The starting design was a 68-residue minibinder, two helices joined by a loop, set against the bacterial large ribosomal subunit protein uL24. All structures and binding effects described here were computed, not measured.

Target sequence: MSIENSFKTRLRKGDEVIVLTGKNKGTTGKIEKIHTKTHKVTVNGVNLVKKHQKPNVAHPDGGIIDMPMPLHISNVAYLDPKSKKQSKIAYKISENGKDRIAKKSGERIGDN

Starting binder: SEDEAEDNRIAEAMLDRFADAFTRFVERNGLDPDDDAIFERYLRAEDRFTRNVIFPWLRRRRAARAAQ

Here is the predicted structure of the unmutated complex.
Amino acid sequence: MSIENSFKTRLRKGDEVIVLTGKNKGTTGKIEKIHTKTHKVTVNGVNLVKKHQKPNVAHPDGGIIDMPMPLHISNVAYLDPKSKKQSKIAYKISENGKDRIAKKSGERIGDN
Amino acid sequence: SEDEAEDNRIAEAMLDRFADAFTRFVERNGLDPDDDAIFERYLRAEDRFTRNVIFPWLRRRRAARAAQ
């Protein structure tokens, strides 16, 4: 059977994105993690749930913390900093370089 | 130009096929595709593919057009 998980996404860790659908629609944040197997992303400050955290080095007393839960990648889009609107990402490939471009504004997207 | 746009479309397709191949490599070797280190390895491998396959291919296409 064909491979379902893929590294084809043009989104990367640190990209600013906007949520397109659901209870978190319109919220923005930076991508914290890309889950290529499940086609989901974790976005800072978005889709938070409460989780009981056992004591550990980072949280010595444990407790209840907010944890961002993954969103399907089709439900987020790159947030174009120039237009402040959602944008698709394209590659601009020449013999001297490969860049990610926000199609909305034509601006180069920096790497993290 | 239309030639540059066409080359760009083909190069993007080559990158997509590379991503598929890397996914099969990850599965075949029991690696975790959600591990940040594996994603970073992918990005480095994609960059090598771009430099070693795509850029030489683009140079050949440009040279062929200039010879016409």
């Amino acid at each position: 059977m064909s491979i379902e998980n893929s590294f084809k996404t043009r989104l990367r860790k640190g990209d600013e994105v906007i949520v397109l659908t659901g209870k978190n629609k319109g919220t923005t944040g930076k991508i914290e993690k890309i889950h290529t197997k499940t086609h989901k992303v974790t976005v800072n400050g978005v889709n938070l749930v409460k989780k009981h955290q056992k004591p550990n080095v980072a949280h010595p007393d444990g407790g209840i913390i907010d944890m961002p839960m993954p969103l399907h990648i089709s439900n987020v889009a790159y947030l174009d900093p120039k237009s402040k609107k959602q944008s698709k990402i394209a590659y601009k490939i020449s013999e001297n370089g490969k860049d990610r471009i926000a199609k909305k504004s034509g601006e180069r997207i920096g790497d993290n | 130009s239309e030639d540059e746009a066409e080359d760009n479309r083909i190069a993007e397709a080559m990158l997509d096929r590379f991503a598929d191949a890397f996914t099969r490599f990850v599965e075949r070797n029991g690696l975790d595709p959600d591990d940040d280190a594996i994603f970073e390895r992918y990005l480095r491998a994609e960059d090598r593919f771009t430099r070693n396959v795509i850029f030489p291919w683009l140079r050949r296409r440009r040279a062929a057009r200039a010879a016409q």

On the binder's first helix, Asn8 and Glu12 hydrogen-bonded to the backbone of the target strand carrying Tyr91 and Ile93. Side chains from both helices gathered around target Phe7, while the binder's loop lay against target Lys33 to Lys37. The second helix presented acidic residues to target Arg12, Lys13 and Lys98, and its far end met target Glu95. Each variant was compared with the reference, the best design up to that point.

The substitution A19N replaced a first-helix alanine that rested against target Phe7 and Lys8. Following this change, the complex showed impaired predicted binding, and the starting design remained the reference. The variant could not be placed reliably on the target, so its contacts offered no explanation.

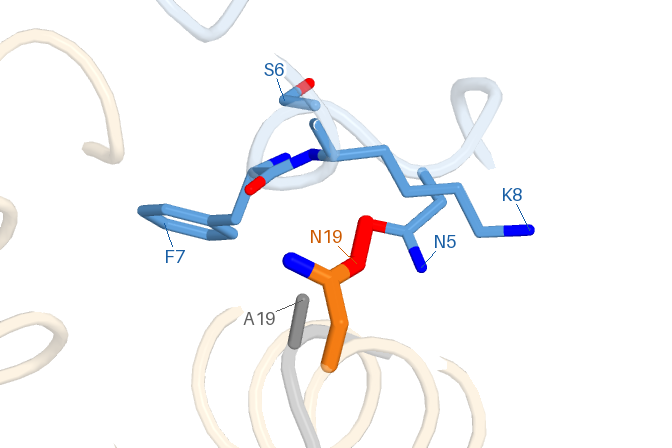
A19N is shown near target Phe7 and Lys8, with the old side chain in gray, the new one in orange and target residues in blue. In every panel, a dashed line is a polar contact in that particular model; the text follows the consensus of the predictions, so the two can differ.

D16S was evaluated next, at a first-helix aspartate that only grazed target Lys8. This binder was predicted to bind about as strongly as the reference and was not kept. Ser16 hydrogen-bonded to Lys8, and binder Asp34 gained contact with target Lys37. The new bond may simply have offset the loss of a loose charge attraction.

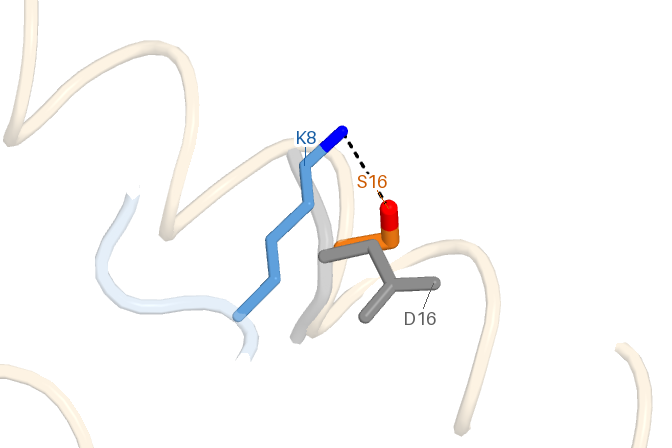
D16S is shown beside target Lys8.

R24M/E46D changed first-helix Arg24, which had no steady partner, and second-helix Glu46, which formed salt bridges with target Arg12 and Lys98. With both in place, the binder was expected to hold the target far more loosely, and neither was retained. No dependable pose emerged. Aspartate keeps glutamate's charge on a chain one carbon shorter, which might have misplaced it, but this pair alone could not assign the loss to either substitution.

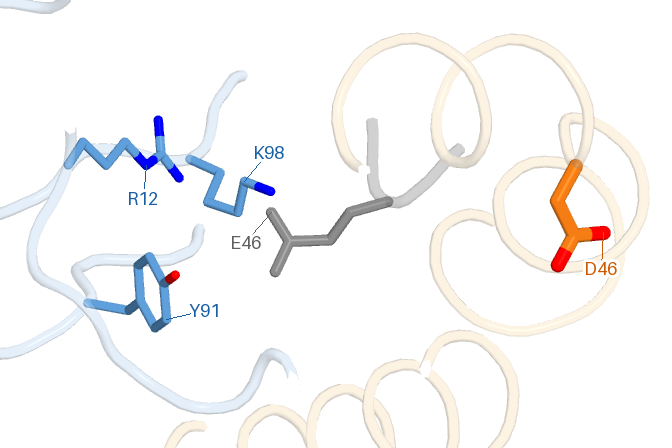
E46D is shown with target Arg12, Tyr91 and Lys98, with the variant laid onto the earlier design's pose.

F55I exchanged a second-helix aromatic ring, lying across target Ser94, Glu95 and Gly97, for a smaller branched side chain. Following the substitution, modelled binding improved, and this variant became the reference. Ile55 touched only Glu95, and binder Thr50 no longer packed against target Lys98. These reduced contacts do not explain the gain, though a compact side chain may fit more easily against this turn of the target.

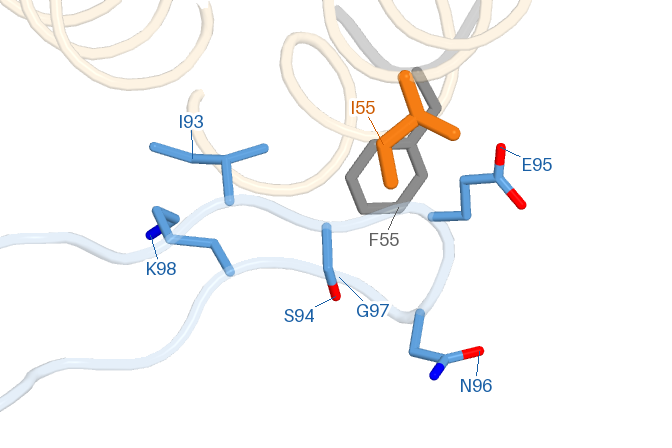
F55I is shown along the target segment from Ile93 to Lys98.

E46D was then evaluated alone, shortening the glutamate that paired with target Arg12 and Lys98 and also leaned on the lysine. This binder was predicted to bind far more weakly than the reference and was dropped. Again its placement was uncertain. The aspartate was thus enough for a large loss without R24M, suggesting that position 46 needed something other than negative charge alone.

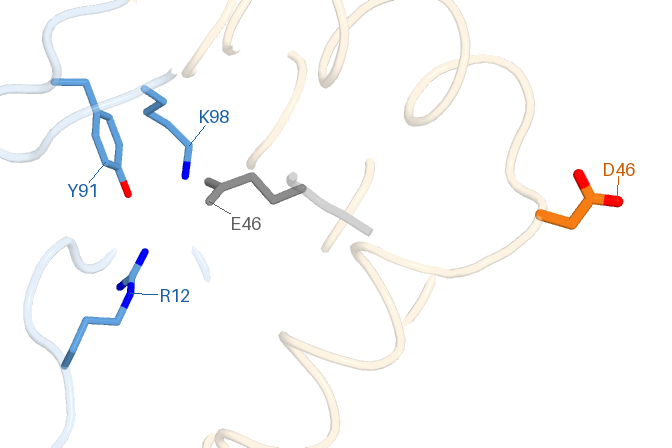
E46D is overlaid on the earlier design's pose beside target Arg12, Tyr91 and Lys98.

E12M/I38V altered both helices. Binder Glu12 formed a salt bridge with target Arg10, and both packed against target Tyr91 and hydrogen-bonded to its backbone; binder Ile38 merely brushed target Phe7. Once the pair was introduced, computed binding was looser, and the reference stood. Met12 lay against target Tyr91 and Ile93 without the polar bonds, while Val38 remained marginal. Binder Ile54 gained contact with Ile93 as binder Ala11 lost it. Losing the glutamate's bonds seemed the likelier cause, although the pair did not isolate it.

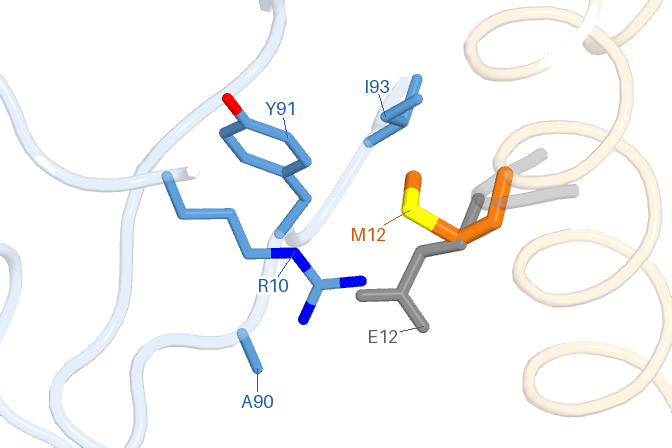
E12M is shown among target Arg10, Tyr91 and Ile93.

Y42F/R62H changed two second-helix residues: Tyr42, which touched target Phe7 and hydrogen-bonded to its backbone, and Arg62, which by now scarcely reached target Glu95. Following these substitutions, the complex showed improved predicted binding, and both were carried forward. Phe42 kept the ring contact without the hydrogen bond, while His62 lay against Glu95 and hydrogen-bonded to it. Binder Arg59 gained a salt bridge to Glu95 and binder Asp34 a hydrogen bond to target Thr36, whereas binder Glu46 lost its bridge to target Arg12. A better hold on Glu95 was a plausible reason, but the result belonged to the pair.

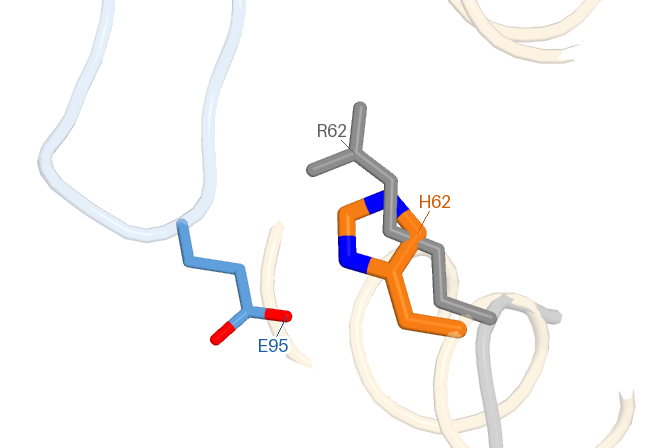
R62H is shown next to target Glu95.

A11M was evaluated at a first-helix alanine that sat against target Ile93. This binder was expected to bind far more weakly than the reference and was set aside. Met11 still touched Ile93, and binder Ile54 and Pro33 added packing on target Ile93 and Thr36, respectively. However, binder Asn8 and Glu12 lost their hydrogen bonds to the target strand's backbone. The longer side chain probably propped the helix away from the strand.

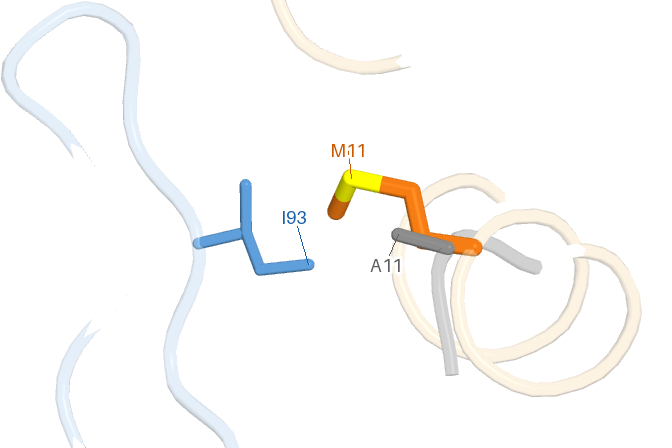
A11M is shown beside target Ile93.

A19E put an acid in place of the alanine touching target Phe7 and Lys8. With it installed, the binder was predicted to bind much as before, so Ala19 stayed. Glu19 touched Lys8 but not Phe7. Elsewhere, binder Asp16 formed a salt bridge with Lys8, and binder Glu27 and Asp34 reached target Ile3 and Lys37, respectively. These additions may have balanced the lost contact.

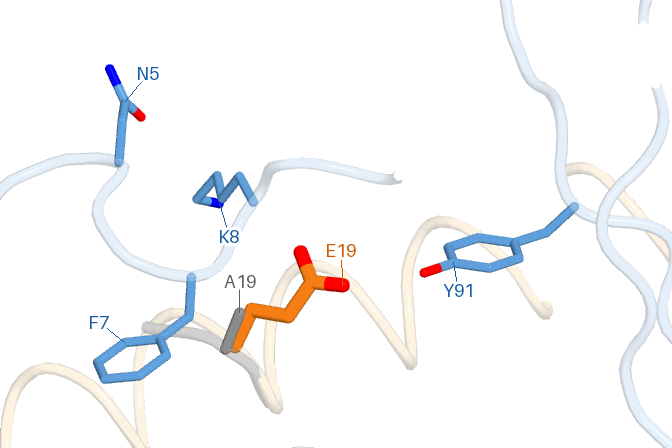
A19E is shown with target Asn5, Phe7, Lys8 and Tyr91.

E12Q removed the charge, while keeping the shape, of the glutamate linking target Arg10 and Tyr91. Following this substitution, modelled binding was impaired, and Glu12 was retained. Gln12 hydrogen-bonded to Arg10 but lost the salt bridge and its hold on Tyr91. Binder Leu58 gained contact with target Glu95, and binder Asp34 lost a hydrogen bond to target Thr36. A carboxylate at position 12 appeared necessary to engage Arg10 and the strand together.

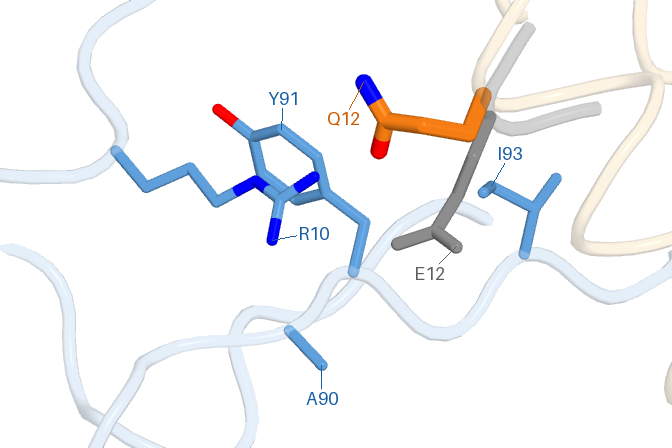
E12Q is shown near target Arg10, Tyr91 and Ile93.

E46L was evaluated next, placing a hydrophobic side chain where the glutamate now bridged only to target Lys98. This binder was predicted to bind more strongly than the reference and replaced it. Leu46 packed against Lys98, binder Asp16 gained a salt bridge to target Arg10, and binder Ile55 reached target Gly97. Lysine has a long hydrocarbon stem, so this site may reward nonpolar contact. Leucine supplies that well and glutamate partly, whereas aspartate would put a charge where the others offer carbon.

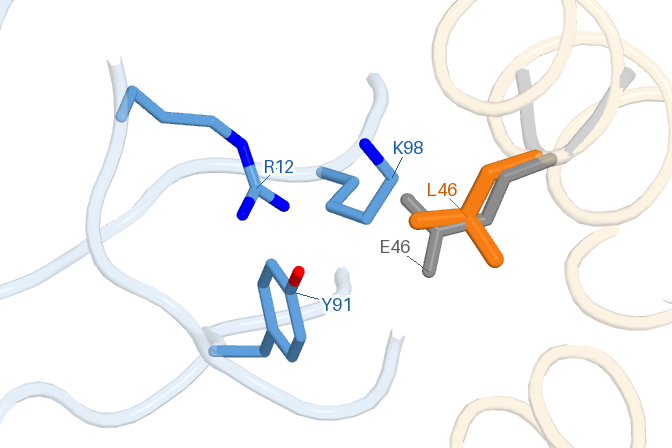
E46L is shown among target Arg12, Tyr91 and Lys98.

D20S replaced a first-helix aspartate that formed a salt bridge with target Lys8. Once serine was in place, computed binding stayed about the same, and the reference was unchanged. Ser20 hydrogen-bonded to the same lysine, suggesting that a neutral polar partner could serve about as well as a charged one.

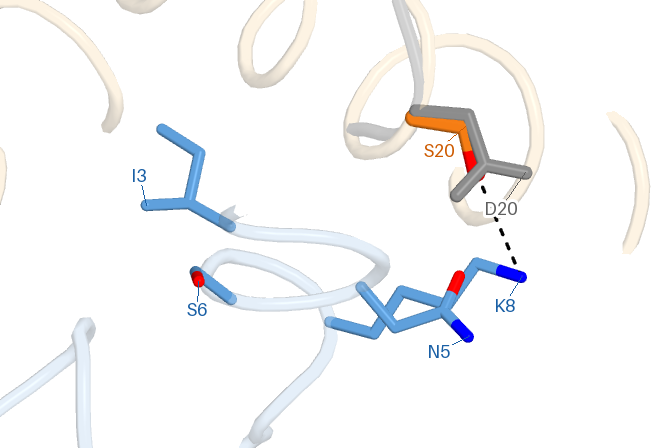
D20S is shown with target Ile3, Asn5, Ser6 and Lys8.

A11I introduced a branched side chain at the alanine facing target Ile93. Following the change, the complex showed impaired predicted binding, and the alanine was kept. Ile11 touched Ile93, as now did binder Thr50 and Ile54, and binder Leu46 reached target Tyr91. Yet binder Asn8 and Glu12 again lost their bonds to the target backbone. As with methionine, extra hydrophobic contact apparently could not repay the loss of close approach.

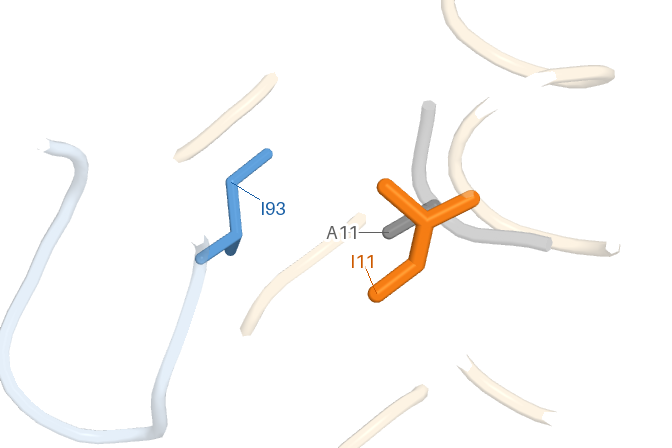
A11I is shown against target Ile93.

A19N was evaluated again in the updated binder, where the alanine still met target Phe7 and Lys8. This variant was expected to bind more weakly than the reference and was not taken forward. Asn19 touched Phe7 and hydrogen-bonded to its backbone, but gave up Lys8. Since the larger glutamate had been tolerated, size alone was an unlikely cause; contact with Lys8, which alanine and glutamate both made, may have mattered more.

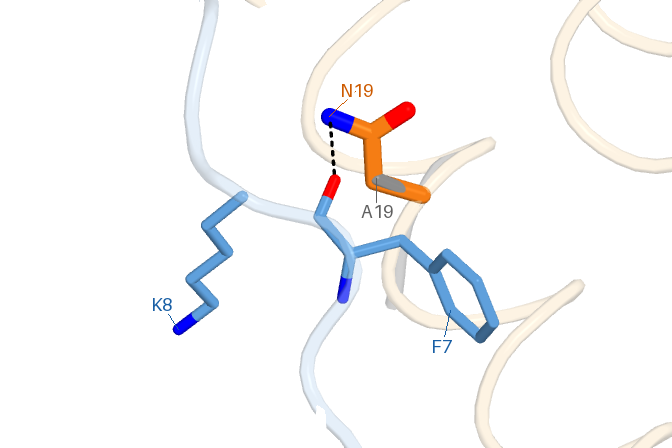
A19N is shown beside target Phe7 and Lys8.

F42Y returned the hydroxyl to the second-helix ring resting on target Phe7. With tyrosine restored, the binder was modelled to bind about as before, and Phe42 stayed. Tyr42 kept the packing and recovered its hydrogen bond to the Phe7 backbone, while binder Pro33 gained contact with target Thr36. The hydroxyl therefore seemed dispensable, pointing to R62H as the likelier source of the earlier paired gain.

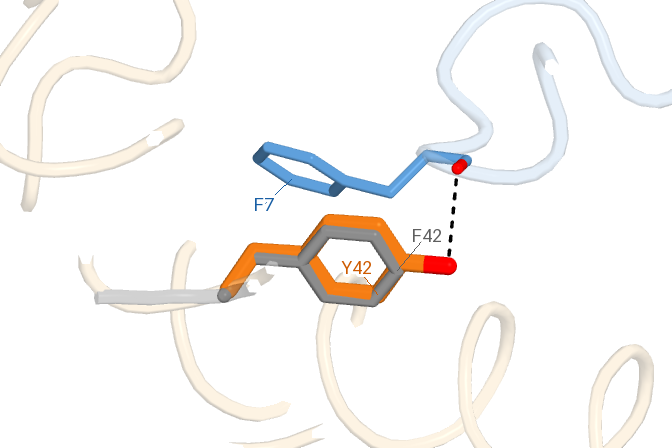
F42Y is shown next to target Phe7.

E12M, this time alone, replaced the glutamate bonded to target Arg10 and the Tyr91 backbone. Following this substitution, predicted binding was severely impaired, and the reference held. Met12 lay against target Tyr91 and Ile93, and binder Phe39 and Ile54 gained contact with target Thr9 and Ile93, respectively. However, binder Asn8 lost its bonds to the strand and binder Ala11 parted from Ile93. Together with the glutamine result, this suggested that the glutamate anchored the helix in a way that neither neutral replacement could.

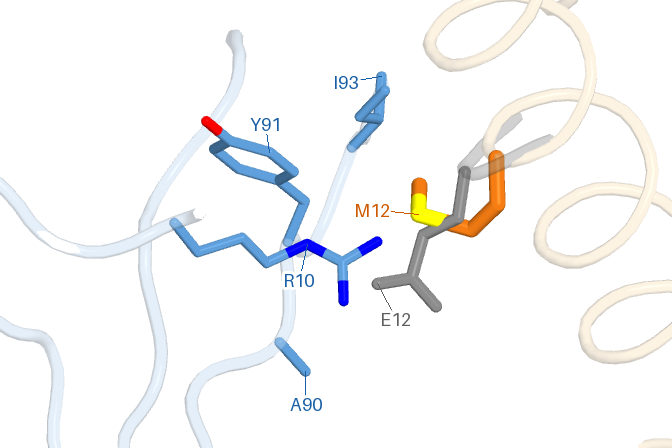
E12M is shown with target Arg10, Ala90, Tyr91 and Ile93.

The best design overall carried Y42F/E46L/F55I/R62H. It was predicted to bind far better than the starting design, and its interface was modelled with confidence.

Final binder: SEDEAEDNRIAEAMLDRFADAFTRFVERNGLDPDDDAIFERFLRALDRFTRNVIIPWLRRRHAARAAQ

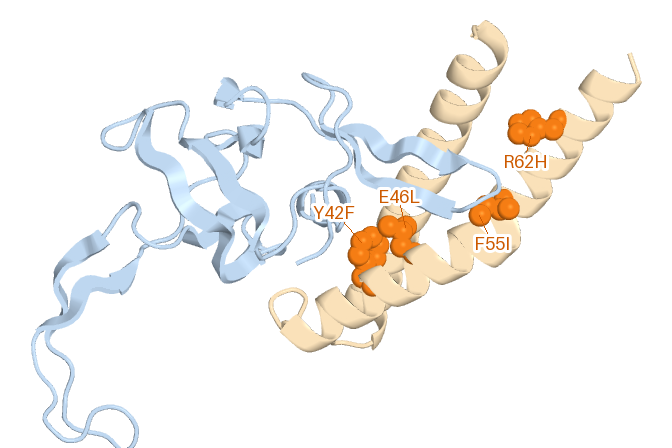
The whole final complex is shown with the target in pale blue, the binder in pale orange and the side chains that differ from the start as orange spheres.

Against this target, the predictions favor a first helix held close to the strand bearing target Tyr91 and Ile93. That means keeping binder Asn8's hydrogen bonds to the backbone, a small alanine at position 11, and a glutamate at position 12 to link the strand with target Arg10. Around target Phe7, the favored binder offers nonpolar contact from Ala19, Phe22, Val26, Phe39 and either phenylalanine or tyrosine at position 42. Its loop residues Pro33 and Asp34, and its salt bridges from Asp36 and Asp47, also persisted at the interface, though they were never substituted.

On the second helix, the predictions favor leucine at position 46 against target Lys98, isoleucine at 55 near target Glu95 and, less certainly, histidine at 62 bonded to that glutamate. Binder positions 16 and 20 each tolerate serine, and 19 tolerates glutamate. The changes to avoid are bulk at 11, loss of the carboxylate at 12, asparagine at 19 and aspartate at 46. Whenever added packing came at the cost of hydrogen bonds to the target's Tyr91–Ile93 strand, predicted binding fell.